# Reading a minibinder interface, one mutant at a time

The target was a nucleotidyltransferase domain-containing protein from Actinomycetes. Its site combined a stretch of β-sheet with neighbouring helices and loops, and the binder was a 68-residue miniprotein.

Target sequence: MTDHAPTAALLDRFVTDIAPLVPLVSVWAHGSLAGGDYQPGRSDLDLIAVLPRPCTPEEEGRLAEVHGRLGAAIPLAAKLHCGYAAVTELDDPARSHLTWAHEEIIRRPITPVTRRELHDFG

Starting design: QLSFEPWPDSSGSFLLLINSYSARVRFDDDGVSIFDERDREVRVDVSDMTPSEAVERSTEALRELARQ

This is the structural model for those sequences.
């Protein structure tokens, strides 16, 4: 975990808030937070929540509400970017997944570029 | 080529977060290393797994570690 206590608290709060709303397999952080060059307040918090199945529209709405509340209450949450990907979608790059970023939920394909953004740092 | 790299990173490093428990995770060509809070390494061989299998196997390894 990061040494920055507010960031650690936000990540713990986020996982705690979404766990009762959607079935979660696990949540993964990547980018600078995972790589060791994290700069609180400047770096994005890049997350991928892995689900056993895609969200329903109702679950999507609940997730958007949680993100909205966190963003309104905690300035640091403005840096939080989270994709929501079903395990069954990870092996097929033509599938899409929900992504929360910049105060909205959008659908993005799991493309070679998306996997490459996560992969090219090895 | 490692087929499970669904979560690339600049160094191959990730944080895996489960139920207020976290671990550093490193993907390389033939496996996944999971490091506990004391940086003790648990190694998982995922060389013949799909990305979804590797994610599920790594998640279960962390859950087992957290129970101990």
């Amino acid at each position: 975990m990061t040494d920055h206590a507010p960031t650690a608290a936000l990540l713990d709060r986020f996982v705690t808030d979404i766990a009762p709303l959607v079935p979660l397999v696990s949540v993964w952080a990547h980018g600078s937070l995972a790589g060791g060059d994290y700069q609180p307040g400047r770096s994005d918090l890049d997350l991928i929540a892995v689900l056993p199945r895609p969200c329903t529209p109702e679950e999507e709405g609940r997730l958007a509400e949680v993100h909205g509340r966190l963003g309104a209450a905690i300035p640091l949450a403005a840096k939080l970017h989270c994709g929501y990907a079903a395990v069954t979608e990870l092996d097929d790059p033509a599938r899409s997944h929900l992504t929360w970023a910049h105060e909205e939920i959008i659908r993005r394909p799991i493309t070679p570029v998306t996997r490459r953004e996560l992969h090219d740092f090895g | 080529q490692l087929s499970f790299e669904p979560w690339p990173d600049s160094s191959g490093s990730f944080l895996l977060l489960i139920n207020s428990y976290s671990a550093r995770v490193r993907f390389d060509d033939d496996g996944v290393s999971i490091f506990d809070e004391r940086d003790r390494e648990v190694r998982v061989d995922v060389s013949d797994m799909t990305p979804s299998e590797a994610v599920e196997r790594s998640t279960e390894a962390l859950r087992e570690l957290a129970r101990q």

All structures and binding changes here were computed, and none was checked by measurement.

In the starting model, the binder's first strand paired with the target's strand at V27 and A29, whose intervening residue is W28. The binder's helix lay against the target's V25, S26, V87, L90 and D91. Each mutant was built on, and compared with, the best design so far, called the current lead.

## 1. L15A and L17N

With L15A and L17N in the binder's first strand, predicted binding was weaker. L15 had packed against the target's A29 and L33, and L17 against its V15 and V27, while both made backbone hydrogen bonds to the target's strand. The mutant had no reliable bound model. Shrinking one leucine and making the other polar probably removed hydrophobic cover from the paired strands.

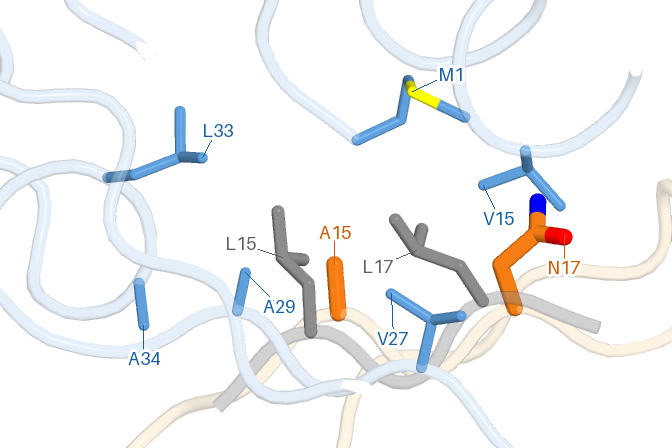
L15A and L17N near the target's V15, V27, A29 and L33, with old side chains in gray, new ones in orange and target residues in blue. Here and below, any dashes link polar atoms that lie close in one sampled model; a bond that most other predictions lack is treated as absent in the text.

## 2. S52E

S52E, in the binder's helix, was expected to reduce affinity sharply. The serine had rested on the target's V87 and hydrogen-bonded to its D91 through both side chain and backbone. No binding mode could be assigned with confidence afterwards. Glutamate lacks serine's hydroxyl donor and would plausibly be repelled by the aspartate.

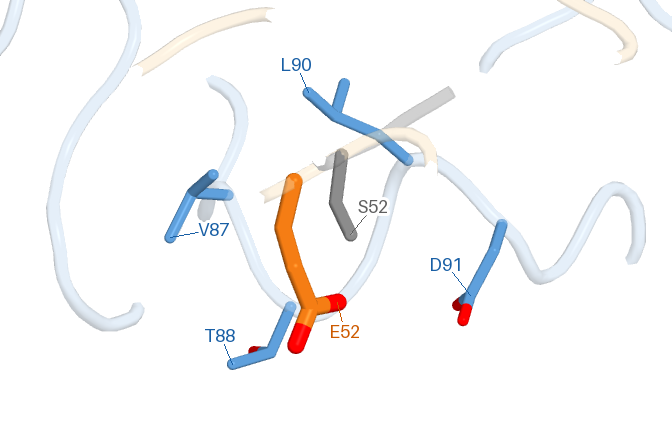
S52E beside the target's V87 and D91.

## 3. S11N and L16K

The mutant carrying S11N and L16K ranked worse. The binder's S11, in a loop, had no persistent target contact, whereas its L16, in the first strand, lay against the target's W28. The mutant's placement was uncertain. Putting a charge beside the tryptophan seemed the likelier problem, though this pair could not separate the effects.

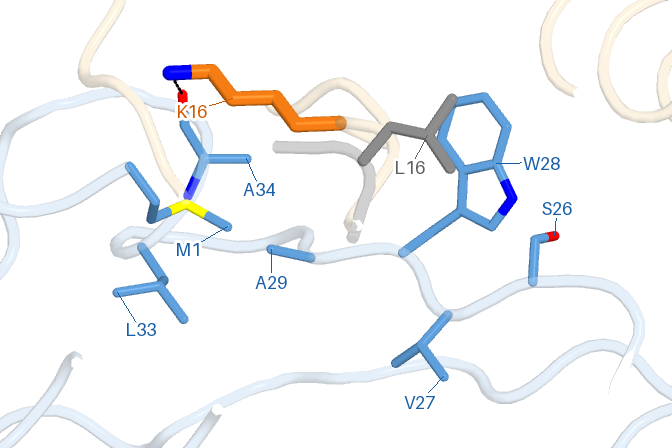
L16K near the target's V27, W28 and A29.

## 4. L15I

The predicted effect of L15I was positive, and this mutant became the current lead. Isoleucine kept the backbone hydrogen bond to the target's A29, while the side-chain packing moved from A29 and L33 to L33 and A34. The binder shifted, and its W7 left the target's W28. Isoleucine branches close to the backbone and favors strands, so it may have supported the pairing while fitting the adjacent helix better.

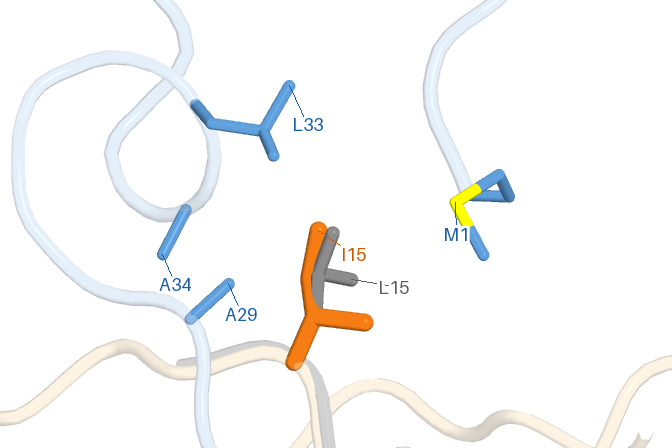
L15I among the target's A29, L33 and A34.

## 5. V25R

V25R, in the binder's second strand, gave much weaker predicted binding. The valine had been among the nonpolar side chains surrounding the target's W28, and with arginine there was no trustworthy model of the complex. A long, charged residue was probably hard to accommodate in that cluster.

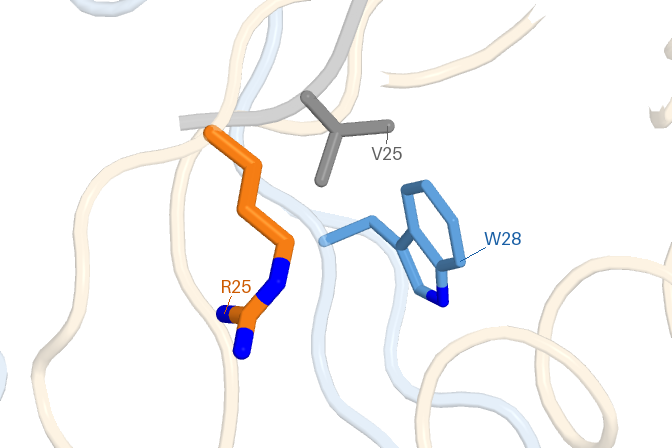
V25R by the target's W28, with the mutant overlaid on the earlier design's pose.

## 6. S20T and V55I

Together, S20T and V55I were expected to make a weaker binder. In a binder loop, S20 had hydrogen-bonded to the target's D12, which threonine only grazed. In the helix, I55 kept valine's contacts with the target's W28 and V50 but lost L90. The binder moved, its W7 returning to W28 and its T50 losing a hydrogen bond to the target's D91. Each substitution added just one carbon, and either might have disturbed a close fit.

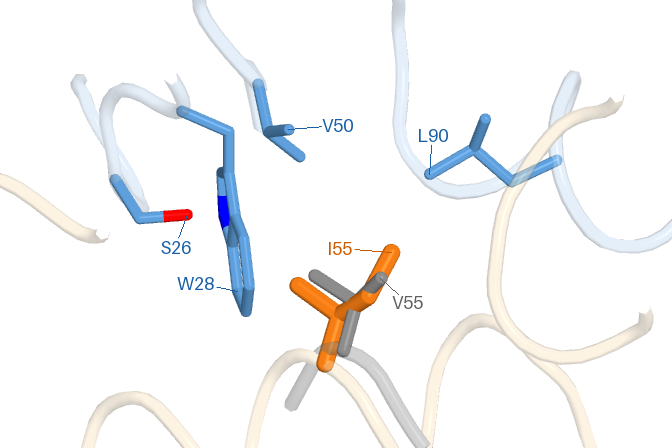
V55I facing the target's W28, V50 and L90.

## 7. D9R and S52E

Combining D9R with S52E had a negative predicted effect. The binder's loop position 9 had no lasting target contact with either side chain. E52 lay against the target's V87 and T88, but serine's hydrogen bonds to D91 were gone, as was the one from the binder's T50. In the shifted complex, the binder's W7 reached the target's W28 and V50, and its P51 touched D91. These gains apparently did not make up for the lost hydrogen bonds.

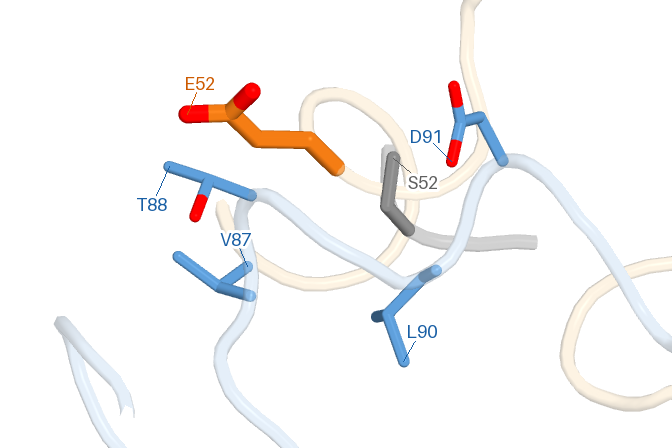
S52E near the target's V87, T88 and D91.

## 8. E5R, W7F and I18L

E5R, W7F and I18L were together expected to enhance affinity, and all three entered the current lead. W7, in the binder's opening loop, had lacked a stable contact, but phenylalanine settled against the target's W28, I48, V50 and L90. The binder shifted, and its F4 left I48.

Nearby, R5 gave up glutamate's faint contacts with the target's H97, T111 and V113, while L18 in the first strand newly brushed the target's V25. A smaller aromatic ring fitting the hydrophobic pocket was the most plausible explanation, although W7F was not tried alone.

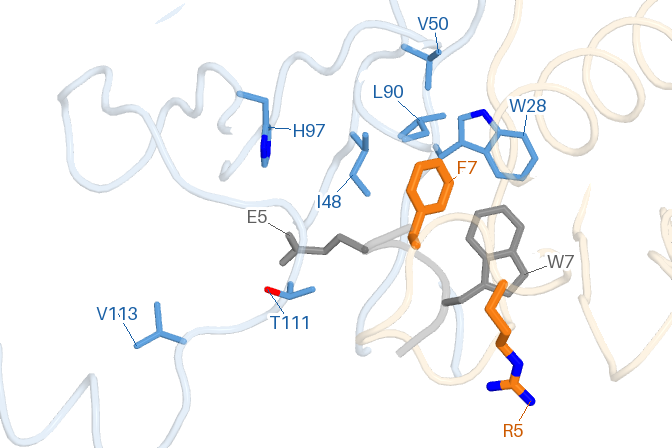
W7F and E5R with the target's W28, I48, V50, L90, H97, T111 and V113.

## 9. I15L

The reversion I15L ranked worse. Leucine kept the backbone bond to the target's A29 and again packed on A29 and L33, giving up A34. This outcome came despite new contacts from the binder's L17 to the target's L11 and from its S22 to the backbone of the target's M1. Isoleucine had now been preferred in two different backgrounds.

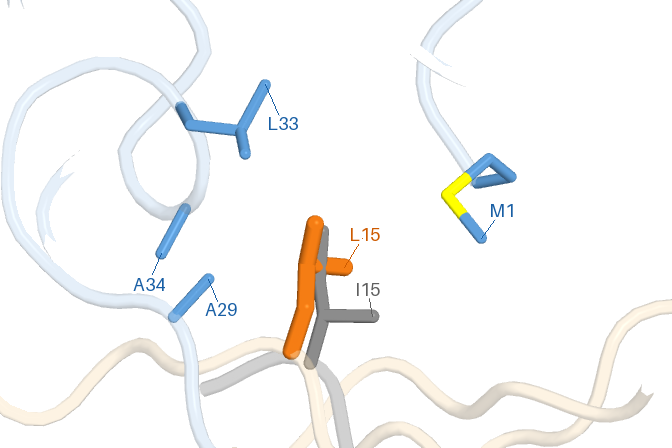
I15L next to the target's A29, L33 and A34.

## 10. L16K

On its own, L16K was expected to be a far weaker binder. Where leucine had covered the target's W28, lysine lay by its D12 and V15, forming a salt bridge to D12 and a backbone bond to V27. The strand pairing slipped: the binder's F14 replaced I15 as the backbone partner of the target's A29 and lost its packing on W28 and H30. The salt bridge appeared to be poor compensation for the disrupted hydrophobic cluster.

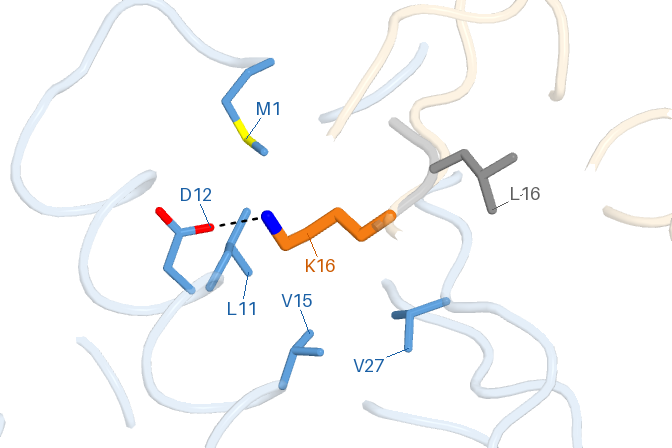
L16K near the target's D12, V15 and V27, with the old binder overlaid on the new pose.

## 11. S58I and T59W

S58I and T59W, both in the binder's helix, had a strongly negative predicted effect. Like serine, I58 touched the target's W28. W59 kept contact with the target's V25 but lost threonine's packing and hydrogen bond with S26. The binder shifted, and its F7 came away from the target's W28, V50 and L90. The added bulk probably crowded the interface.

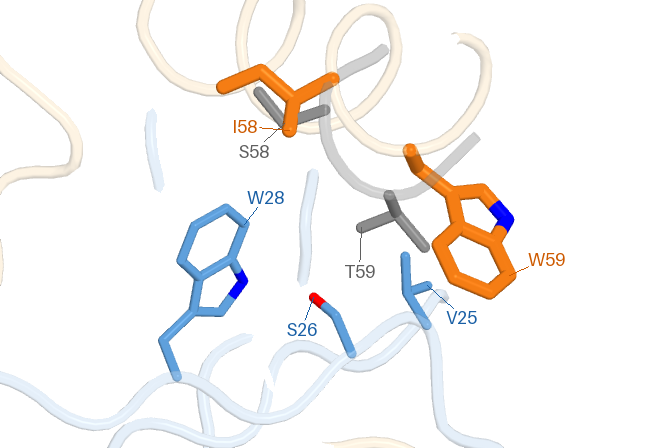
S58I and T59W against the target's V25, S26 and W28.

## 12. F7T and E56D

Predicted binding was much weaker with F7T and E56D. Phenylalanine had filled the pocket formed by the target's W28, I48, V50 and L90, whereas threonine merely skimmed its T114. In the helix, E56 had packed on the target's V87, but the shorter aspartate only brushed V87 and the target's V25. The binder rearranged, bringing its L2 to I48 and its F4 to W28, yet these seemed inadequate replacements for the lost packing.

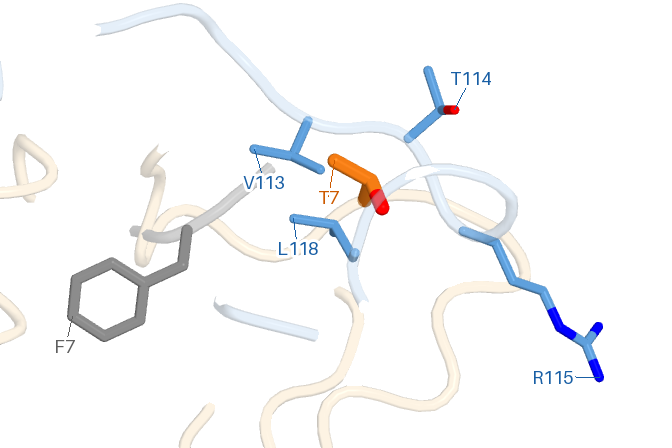
F7T near the target's V113, T114 and R115, with the old binder overlaid on the new pose.

## 13. F14L and F27Y

The pair F14L and F27Y was expected to reduce affinity. In the binder's first strand, L14 still touched the target's W28 and H30, though without an aromatic face. In the second, Y27 lost phenylalanine's contact with W28. Either the smaller leucine or tyrosine's polar hydroxyl could have loosened the packing around the tryptophan.

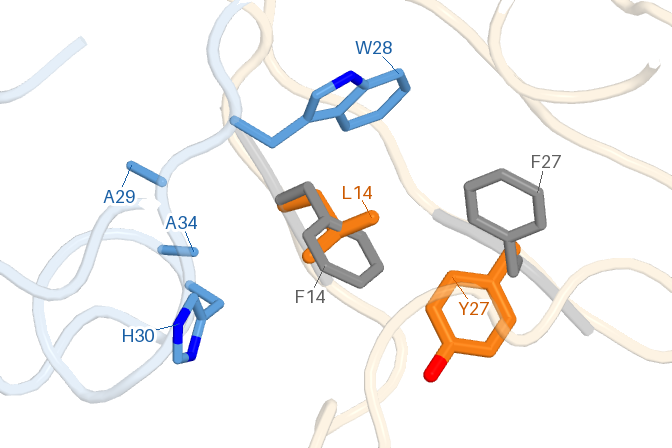
F14L and F27Y around the target's W28 and H30.

## 14. L17I and T50R

With L17I and T50R the mutant ranked better, and it became the current lead. I17 kept the packing on the target's M1 and V27 and the backbone bond to V27, but lost its V15. In the loop before the binder's helix, R50 replaced threonine's hydrogen bond to the target's D91 with packing and a salt bridge. Both the charge pairing and isoleucine's preference for strands may have contributed.

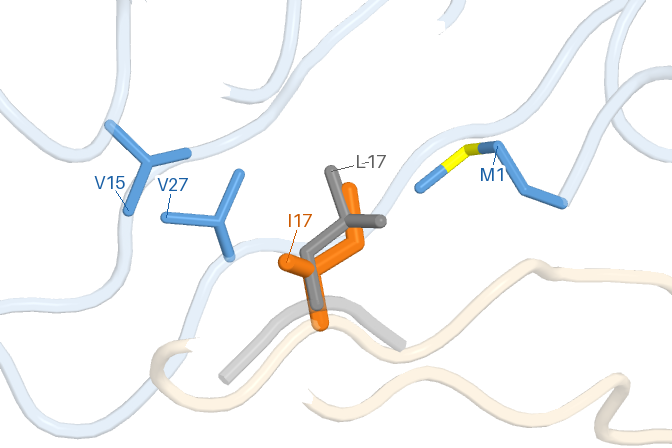
L17I beside the target's M1, V15 and V27.

## 15. I17L and S52E

I17L with S52E was expected to bind far more weakly. L17 traded the target's M1 for its V15, keeping V27. E52 still touched the target's V87 but lost the hydrogen bonds to D91. Further along the helix, the binder's V55 left the target's V50 and L90, and its E56 left V87. Since S52E had also ranked far worse alone, it was the likelier cause.

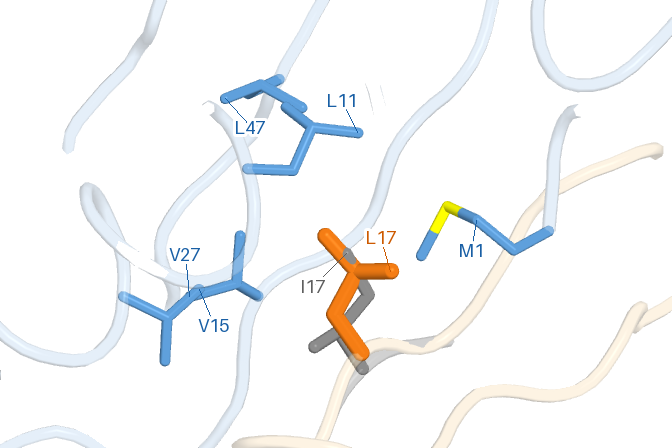
I17L near the target's M1, V15 and V27.

## 16. L18M, S22I and V55K

L18M, S22I and V55K together ranked far worse, and no dependable bound structure emerged. The binder's strand residues L18 and S22 had made only glancing contact with the target's V25 and M1, respectively. Its V55, however, had nestled against the target's W28, V50 and L90. Burying a lysine there was the chief suspect, though it was not isolated.

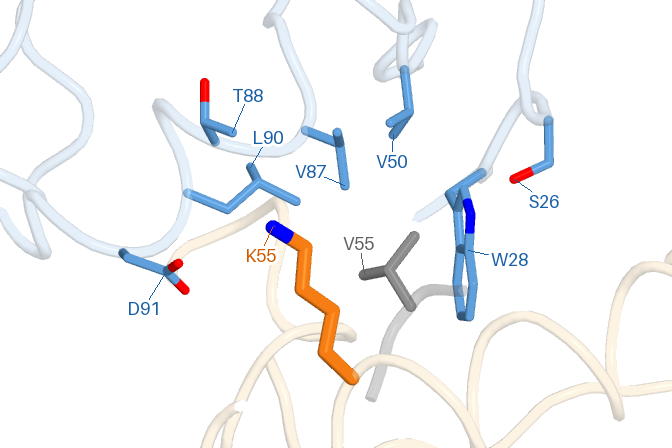
V55K facing the target's W28, V50 and L90, with the mutant overlaid on the earlier design's pose.

## The final design

Mutant 14 was the best overall, carrying E5R, W7F, L15I, L17I, I18L and T50R. It ranked far better than the starting design, and its interface was predicted with confidence.

Final design: QLSFRPFPDSSGSFILILNSYSARVRFDDDGVSIFDERDREVRVDVSDMRPSEAVERSTEALRELARQ

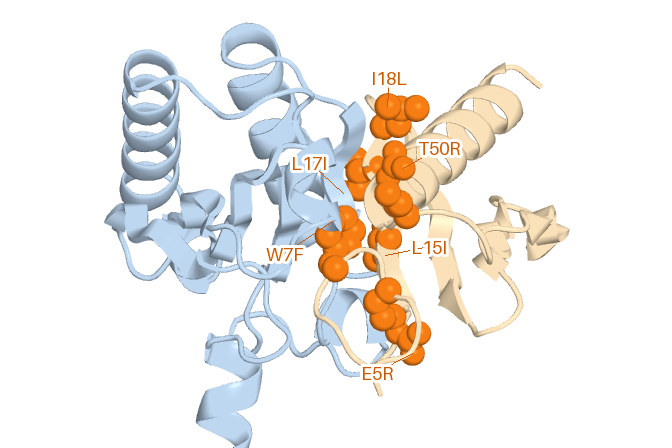
The final complex, with the target in pale blue, the binder in pale orange and side chains that differ from the start as orange spheres.

## What this target wants

The predictions favored a close-fitting, largely nonpolar shell around the target's W28, built from the binder's F7, F14, L16, V25, F27 and V55. F7 and V55 also reached the target's V50 and L90. Charged residues at binder positions 16, 25 or 55 appeared only in lower-ranked mutants, as did threonine at 7, tyrosine at 27 and extra bulk at 58 and 59.

Along the paired strands, the models favored hydrophobic side chains at binder positions 15 and 17, with backbone bonds to the target's A29 and V27. Isoleucine was preferred over leucine at 15, while the evidence at 17 came only from combined substitutions.

At the polar edges, the best predicted design used a small hydroxyl-bearing T59 against the target's S26, and met its D91 with a hydrogen-bonding S52 and a positively charged R50. Glutamate at 52, beside that aspartate, was disfavored in every background tried.